Fitting a nanobody to a plasmid stabilization protein

This site on a plasmid stabilization protein from Planctomycetota mixes charged side chains, many of them arginines, with exposed leucines and aromatic rings. The chemical problem is that covering greasy surface releases water favorably, while stripping water from the charges beside it is costly.

Target sequence: MVVAYARHKDLASIPKKDAQHIADAVFALEKGFKGDIKKLTNFSPEYRLRVKDWRILFEVSENKIIVYRILHRKEAYR

Starting nanobody: EVQLVESGGGVVQPGGSLRLSCVASRILVSTLMIAWYRQTPGNQRDWLATIDDDGELDYADSVKGRFTVSRDNAKNTVYLQMNSLRPEDTALYYCRDNFYDYWGQGTLVTVSS

The predicted pose of the binder on its target:
């Protein structure tokens, strides 16, 4: 299973400690669709993975996990 | 596609109250992170409040204590209750879905002196 990131700018703003937690959670997701996952909708990207204060919006397509957004729950505050 | 429609705007006197509604279609508001913003002409949109996908609330300091966000899942609606309104609250008010970045068209609130 392959993990791809559609939006590189999300990665640059993540504190190092949180980046590790996110990476571990995406790894667990890759290994068996494990984690705090919710299906949001029937159109892509359809899933959300929750990691503490972070929300990871992703799809599963052709044996790939494509991460579209990595959002802090307070991201809208700007 | 997700569609958000705001309503409930109008003209009120200073000190008055209004409740704005944000109705979503094609997705459940209970699964989304919905935020309220407002904008005056020539300025950027200002964030006001958020209800996240766990139902947790947060508010900008400028409105804390006066504005309250709530959610009615049966009506697929998020509300903004605005109390103790001031002339500087006059603006076009928007709701936004932070996951997919959809915006409503806005509803106008005028607080007349």
């Amino acid at each position: 299973m392959v993990v791809a990131y559609a939006r590189h700018k999300d990665l640059a703003s993540i504190p190092k400690k949180d980046a590790q937690h996110i990476a571990d959670a995406v790894f667990a997701l890759e290994k068996g669709f494990k984690g705090d996952i919710k299906k949001l909708t029937n159109f892509s990207p359809e899933y959300r993975l929750r990691v503490k204060d972070w929300r990871i919006l992703f799809e599963v397509s052709e044996n790939k996990i494509i991460v579209y957004r990595i959002l802090h729950r307070k991201e809208a505050y700007r | 596609e997700v569609q958000l429609v705001e309503s409930g705007g109008g003209v009120v006197q200073p000190g008055g109250s209004l409740r704005l509604s944000c109705v979503a279609s094609r997705i459940l508001v209970s699964t989304l992170m919905i935020a309220w913003y407002r904008q005056t002409p020539g300025n950027q949109r200002d964030w006001l409040a958020t209800i996240d996908d766990d139902g947790e609330l947060d508010y900008a300091d400028s409105v804390k204590g006066r504005f309250t966000v709530s959610r009615d899942n049966a009506k697929n609606t998020v509300y903004l209750q605005m109390n103790s309104l001031r002339p500087e609250d006059t603006a076009l008010y928007y709701c936004r879905d932070n996951f997919y970045d959809y915006w409503g068209q806005g509803t106008l609130v005028t607080v007349s002196s």

Numbering is sequential along each chain, not by an antibody scheme. All structures and effects on binding here come from computation, not experiment. Each step makes one or more swaps in the parent, the best binder so far.

Q: Binder F99, in CDR3, rests against target L40, R48, R55 and L71. What does F99->L do?

A: The predicted effect is strongly negative, and the starting design remains the parent. The variant cannot be placed reliably on the target. Leucine keeps the greasy character but probably lacks the ring's reach and flat face.

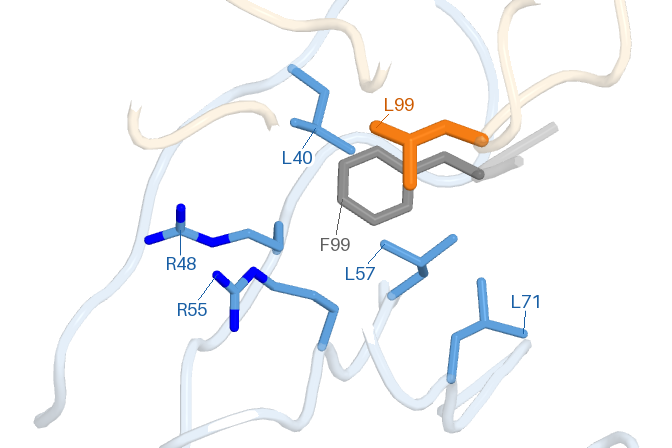
F99->L beside target L40, R48, R55 and L71, with the old side chain gray, the new one orange and target residues blue. These views use one predicted model apiece and draw its polar contacts as dashes; the text goes by what most predictions agree on, which may be fewer bonds.

Q: Binder N98, also in CDR3, only grazes target R69 and L71. How does N98->L fare?

A: It ranks higher and becomes the parent. L98 settles against target E75 and A76, and binder D58 gains a salt bridge to target R73. A nonpolar side chain plausibly suits the alanine methyl and the glutamate's carbon stem on this helix.

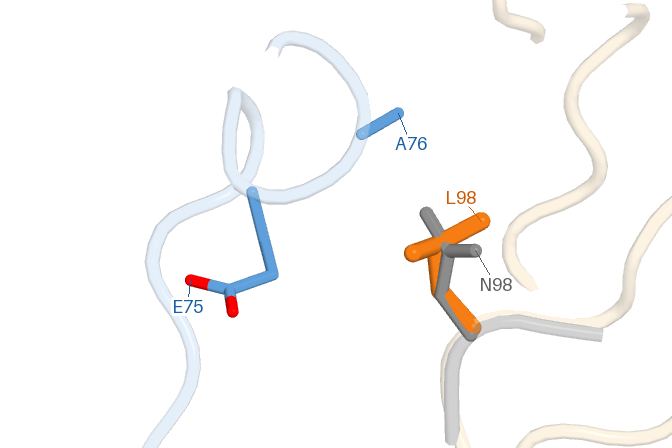
N98->L beside target E75 and A76.

Q: In CDR2, binder D53 forms salt bridges with target R48 and R55 and a backbone hydrogen bond to K38. What follows from D53->I?

A: The modelled interaction gets much weaker, so D53 stays. I53 touches target L40 and R48, and binder D54 and E56 find new salt bridges, but CDR1 loses contacts. The added packing apparently cannot repay the lost charge pairing and the disturbance to CDR1.

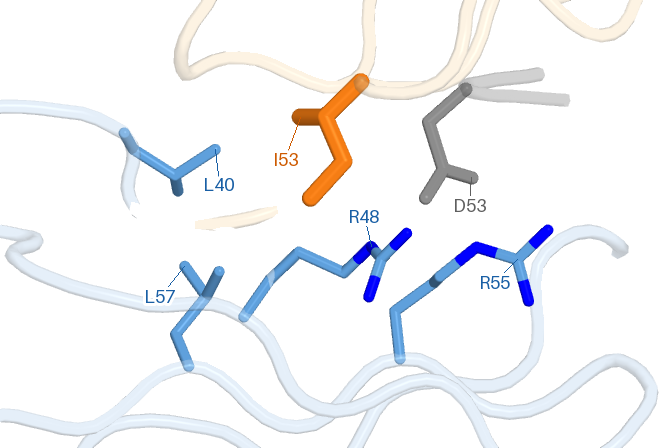
D53->I among target L40, R48, R55 and L57.

Q: Binder M33 in CDR1 lies against target R73, which E56 in CDR2 just brushes, while binder L98 covers target E75 and A76. What comes of M33->W + E56->K + L98->V?

A: The predicted effect is large and positive, and all three swaps enter the parent. W33 spreads across target R55, L71, H72 and R73, V98 keeps the leucine's partners, and binder R96 gains a hydrogen bond to the backbone of target E75. The broad indole is a plausible contributor, since aromatic faces suit arginines, but this step isolates no swap. K56 puts a like charge near target R73 and may merely be tolerated.

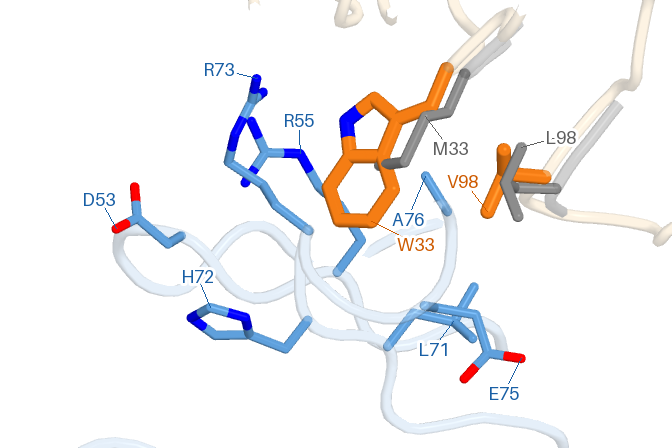
M33->W and L98->V with target R55, L71, H72, R73, E75 and A76.

Q: Binder W33 and V98 hold those contacts, while Y100 in CDR3 meets target L40, F43 and P45 and hydrogen bonds to the P45 backbone. What about W33->H + V98->I + Y100->M?

A: This variant ranks far lower and is dropped. Its pose is uncertain. Shrinking one aromatic side chain and removing another may cost packing, though the swaps cannot be judged separately.

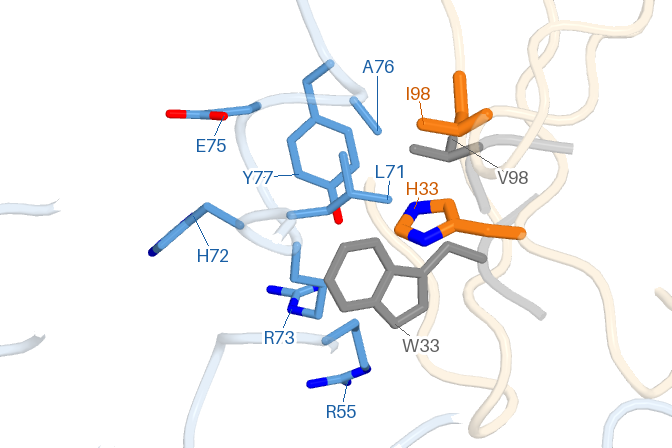
W33->H and V98->I near target R55, L71, R73, E75 and A76.

Q: In the binder's CDR1, I27 touches target L40 and T41, and T31 touches target K38. Binder D53 pairs with target R55. How does I27->H + T31->V + D53->W compare?

A: The modelled interaction weakens sharply, and the parent stands. No dependable structure emerges. Losing the acid may matter, as it seems to with D53->I, but the CDR1 swaps could contribute too.

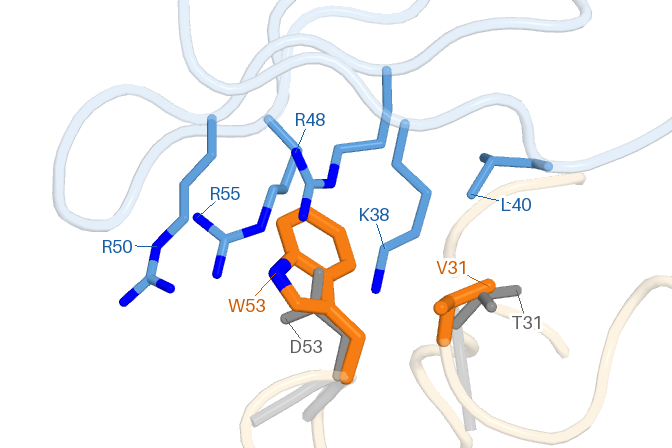
D53->W and T31->V laid onto the parent's pose, near target K38, L40, R48, R50 and R55.

Q: Binder D52 in CDR2 lies against target R73 and forms a salt bridge with it. What happens with D52->A?

A: The design falls far below the parent, so D52 is kept. Its placement is unresolved, but alanine has no charge to offer the arginine, which suggests that this pairing anchors CDR2.

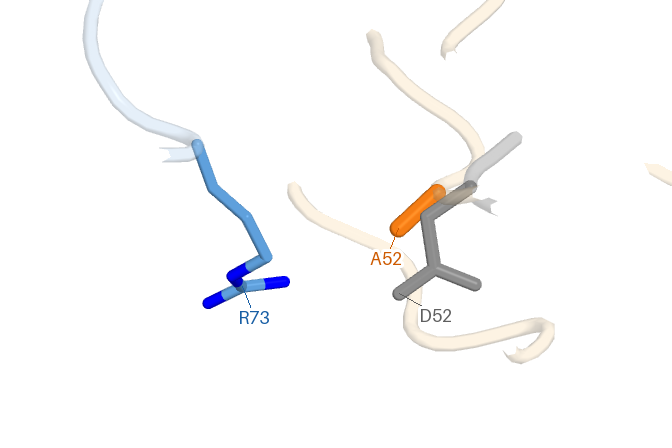
D52->A beside target R73.

Q: Binder I27 contacts target L40 and T41, binder D52 pairs with target R73, and binder F99 now covers target L40, R55, L57 and L71. Where does I27->V + D52->Q + F99->L rank?

A: Far lower, leaving the parent unchanged. There is no trustworthy pose to inspect. Glutamine can hydrogen bond but is neutral, so the missing charge is one suspect and the missing ring another.

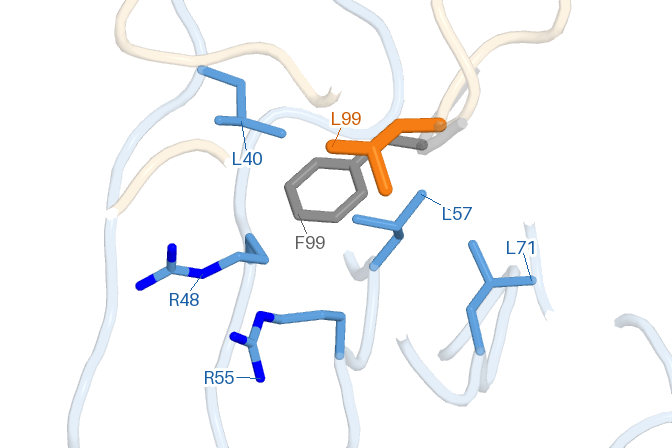
The F99->L swap of this step, with target L40, R48, R55, L57 and L71.

Q: What does F99->L do alone in the current parent, where the ring sits on target L40, R55, L57 and L71?

A: Again the predicted effect is strongly negative, and F99 stays. The binder shifts, leaving L99 against only target R48. Leucine seems unable to fill the patch that the ring spans.

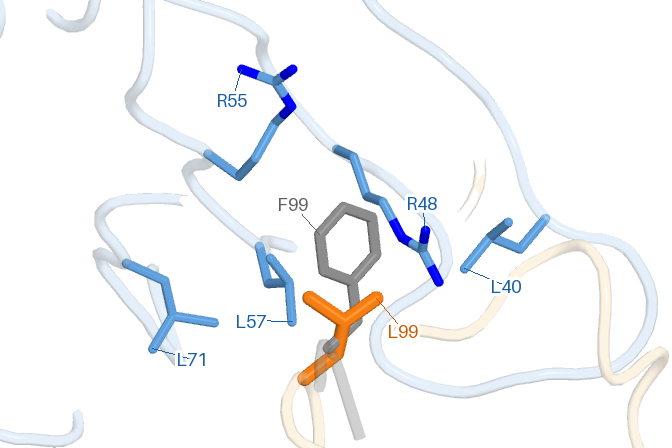
F99->L amid target L40, R48, R55, L57 and L71.

Q: Binder T31 touches target K38, binder W33 spans target R55 and L71 through R73, and D54 in CDR2 forms salt bridges with target R50 and R55. What results from T31->N + W33->S + D54->K?

A: The modelled interaction becomes much weaker, and none of the swaps is kept. The complex cannot be modelled with confidence. Removing the indole and turning a positive charge toward arginines are both plausible causes.

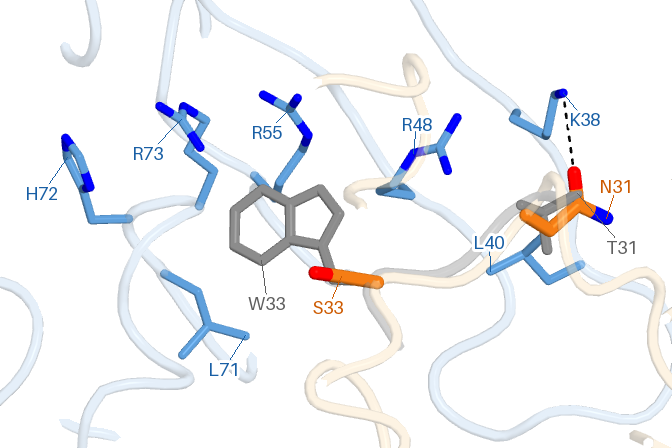
W33->S and T31->N with target K38, R55, L71, H72 and R73.

Q: Binder W33 lies across target R55, L71, H72 and R73. How does W33->N fare by itself?

A: It ranks far lower, so tryptophan remains. N33 hydrogen bonds to the backbone of target R73, but the broad packing disappears, as does binder R96's hydrogen bond to target E75. This single swap supports the idea that the indole's large surface matters.

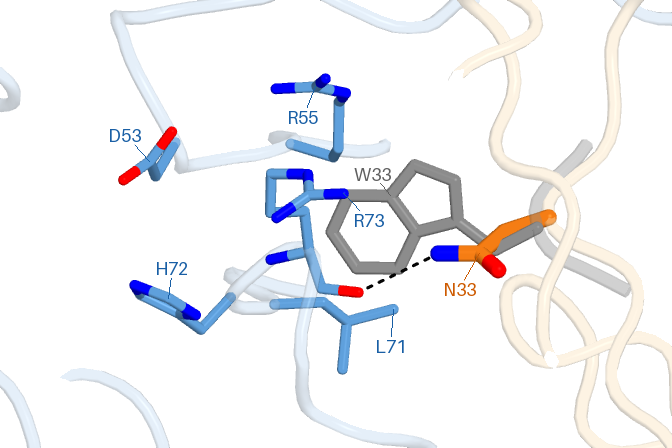
W33->N beside target R55, L71, H72 and R73.

Q: Binder I27 sits on target L40 and T41, binder D52 pairs with target R73, and binder D54 with target R50 and R55. What is the effect of I27->T + D52->Y + D54->W?

A: The predicted effect is heavily negative, and the parent is retained. The binding geometry is uncertain. Rings can stack on arginines, but here they may be too bulky or poor substitutes for charge, and the share of I27->T is unknown.

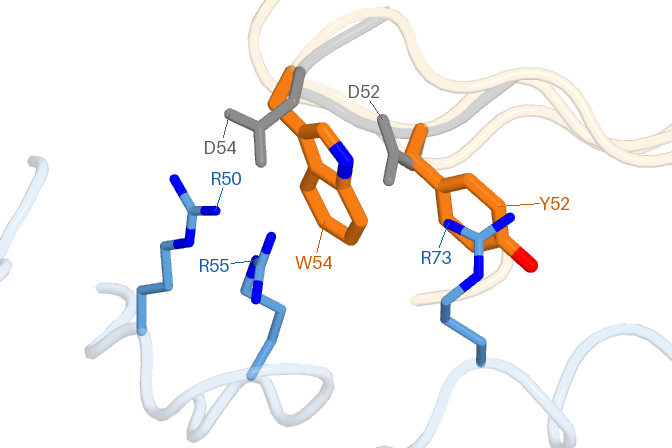
D54->W and D52->Y laid onto the parent's pose, with target R50, R55 and R73.

Q: Binder V98 nestles against target E75 and A76. What does V98->H change?

A: The design ranks lower, though not drastically, and V98 stays. H98 touches A76 but no longer E75, and binder framework residue Y37 moves from target A76 to R78. A polar ring probably fits this helix less snugly than an aliphatic group.

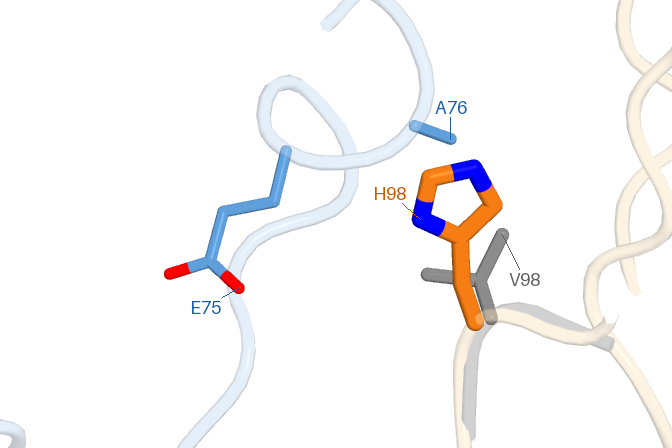
V98->H beside target E75 and A76.

Q: Binder Y100 leans on target L40, F43 and P45 and hydrogen bonds to the P45 backbone. What about Y100->V?

A: The modelled interaction is far weaker, so Y100 is kept. No reliable pose is found. Valine is short and has no hydroxyl, so it probably cannot reproduce the tyrosine's contacts with this loop.

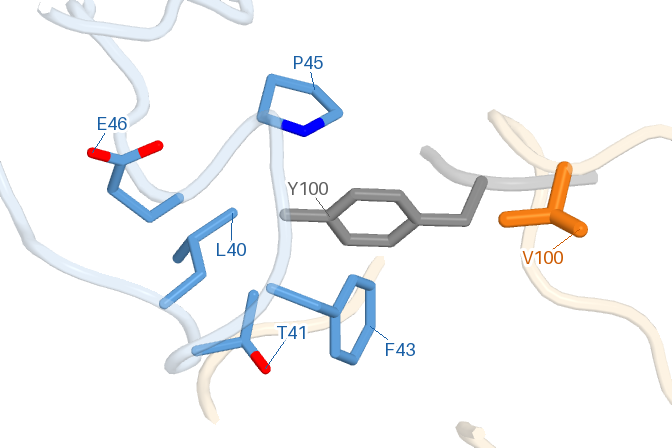
Y100->V laid onto the parent's pose, near target L40, F43 and P45.

Q: Binder D54 pairs with target R50 and R55. How does D54->R compare?

A: A large negative effect is predicted, and D54 remains. Although the variant's position is in doubt, the likely cause is that attraction to the arginines turns into repulsion, with extra bulk besides.

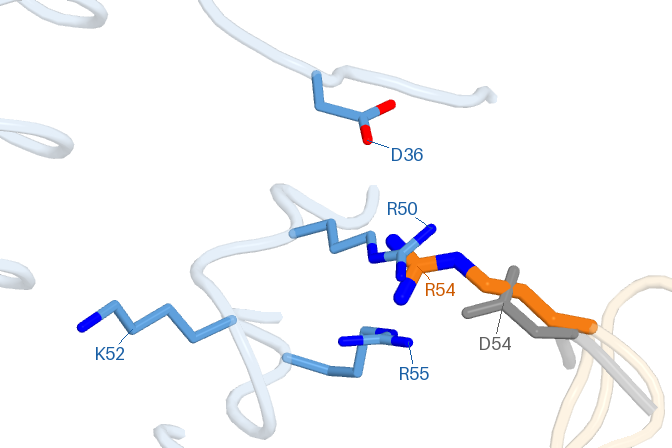
D54->R laid onto the parent's pose, near target R50, K52 and R55.

Q: Binder T31 meets target K38, binder D54 bridges target R50 and R55, and binder F99 covers target L40, R55, L57 and L71. What comes of T31->I + D54->E + F99->Y?

A: The combination ranks far lower and is discarded. I31 adds contact with target L40, E54 keeps target R50 but loses R55, and Y99 trades target L71 for R48. Exact length and shape may matter even when charge and aromaticity survive, though no one swap can be blamed.

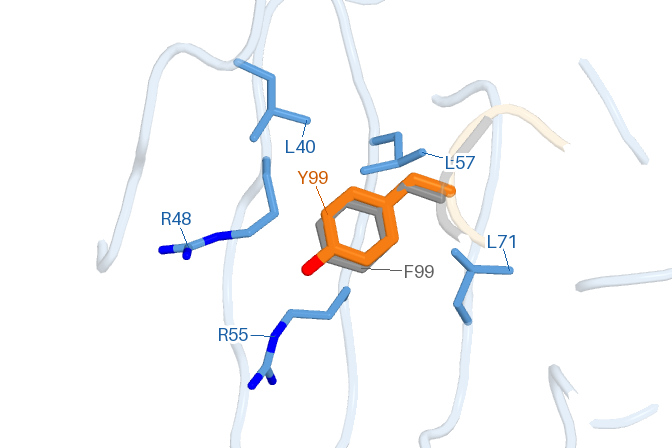
F99->Y with target L40, R48, R55, L57 and L71.

Q: In CDR3, R96 holds target E75 by a salt bridge and a hydrogen bond to its backbone, while binder F99 and Y100 cover the patch around target L40. What follows from R96->E + F99->I + Y100->S?

A: The modelled interaction weakens greatly, and the parent carries on. With no credible pose, the reasons are tentative: glutamate would face another acid, and both rings are gone.

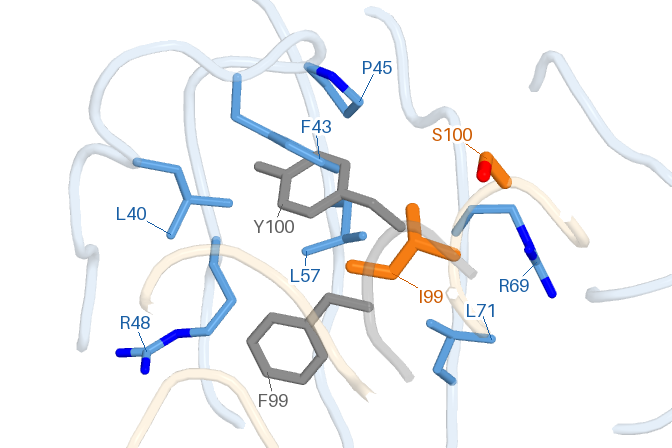
F99->I and Y100->S with target L40, F43, P45, L57 and L71.

Q: In CDR2, D53 pairs with target R55, D54 with target R50 and R55, and D58 with target R73. Where does D53->E + D54->K + D58->Y land?

A: It ranks far below the parent and is not kept. Its contacts cannot be read reliably. The charge reversal echoes D54->R, and removing the acid at binder position 58 may add to the cost.

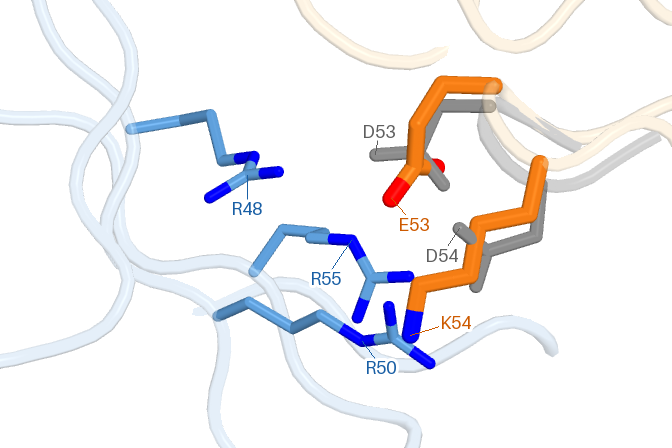
D53->E and D54->K laid onto the parent's pose, with target R48, R50 and R55.

The best design overall carries M33->W + E56->K + N98->V relative to the start. It ranks far higher than the starting nanobody, and its interface is predicted with confidence.

Final sequence: EVQLVESGGGVVQPGGSLRLSCVASRILVSTLWIAWYRQTPGNQRDWLATIDDDGKLDYADSVKGRFTVSRDNAKNTVYLQMNSLRPEDTALYYCRDVFYDYWGQGTLVTVSS

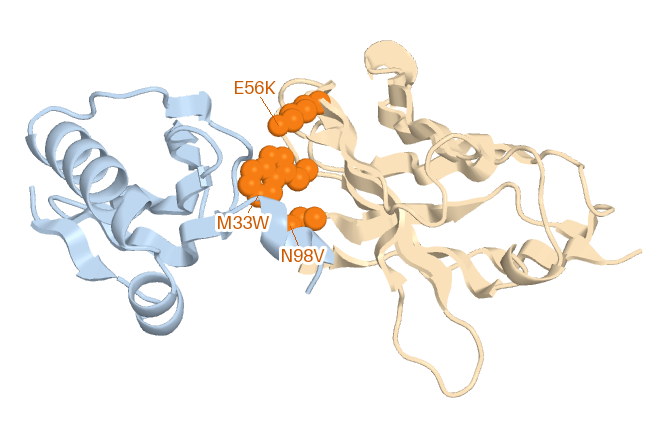
The whole final complex, with the target pale blue, the binder pale orange and side chains that differ from the start as orange spheres.

The predictions favor an acidic CDR2 facing the target's arginines: binder D52 at target R73, D53 at target R55, and D54 at target R50 and R55. Each is supported by a single swap. Binder D58 and R96 add salt bridges to target R73 and E75, respectively, but neither is tested alone.

They also favor large aromatic side chains at binder positions 33, 99 and 100. Tryptophan spans target R55 and L71 through R73, phenylalanine covers target L40, L57 and L71, and tyrosine reaches the target's F43 and P45 loop. Binder position 98 does best with valine or leucine against target E75 and A76. The changes to avoid, by these predictions, are shrinking those rings, putting a polar side chain at position 98, and neutralizing or reversing the aspartates at 52 to 54.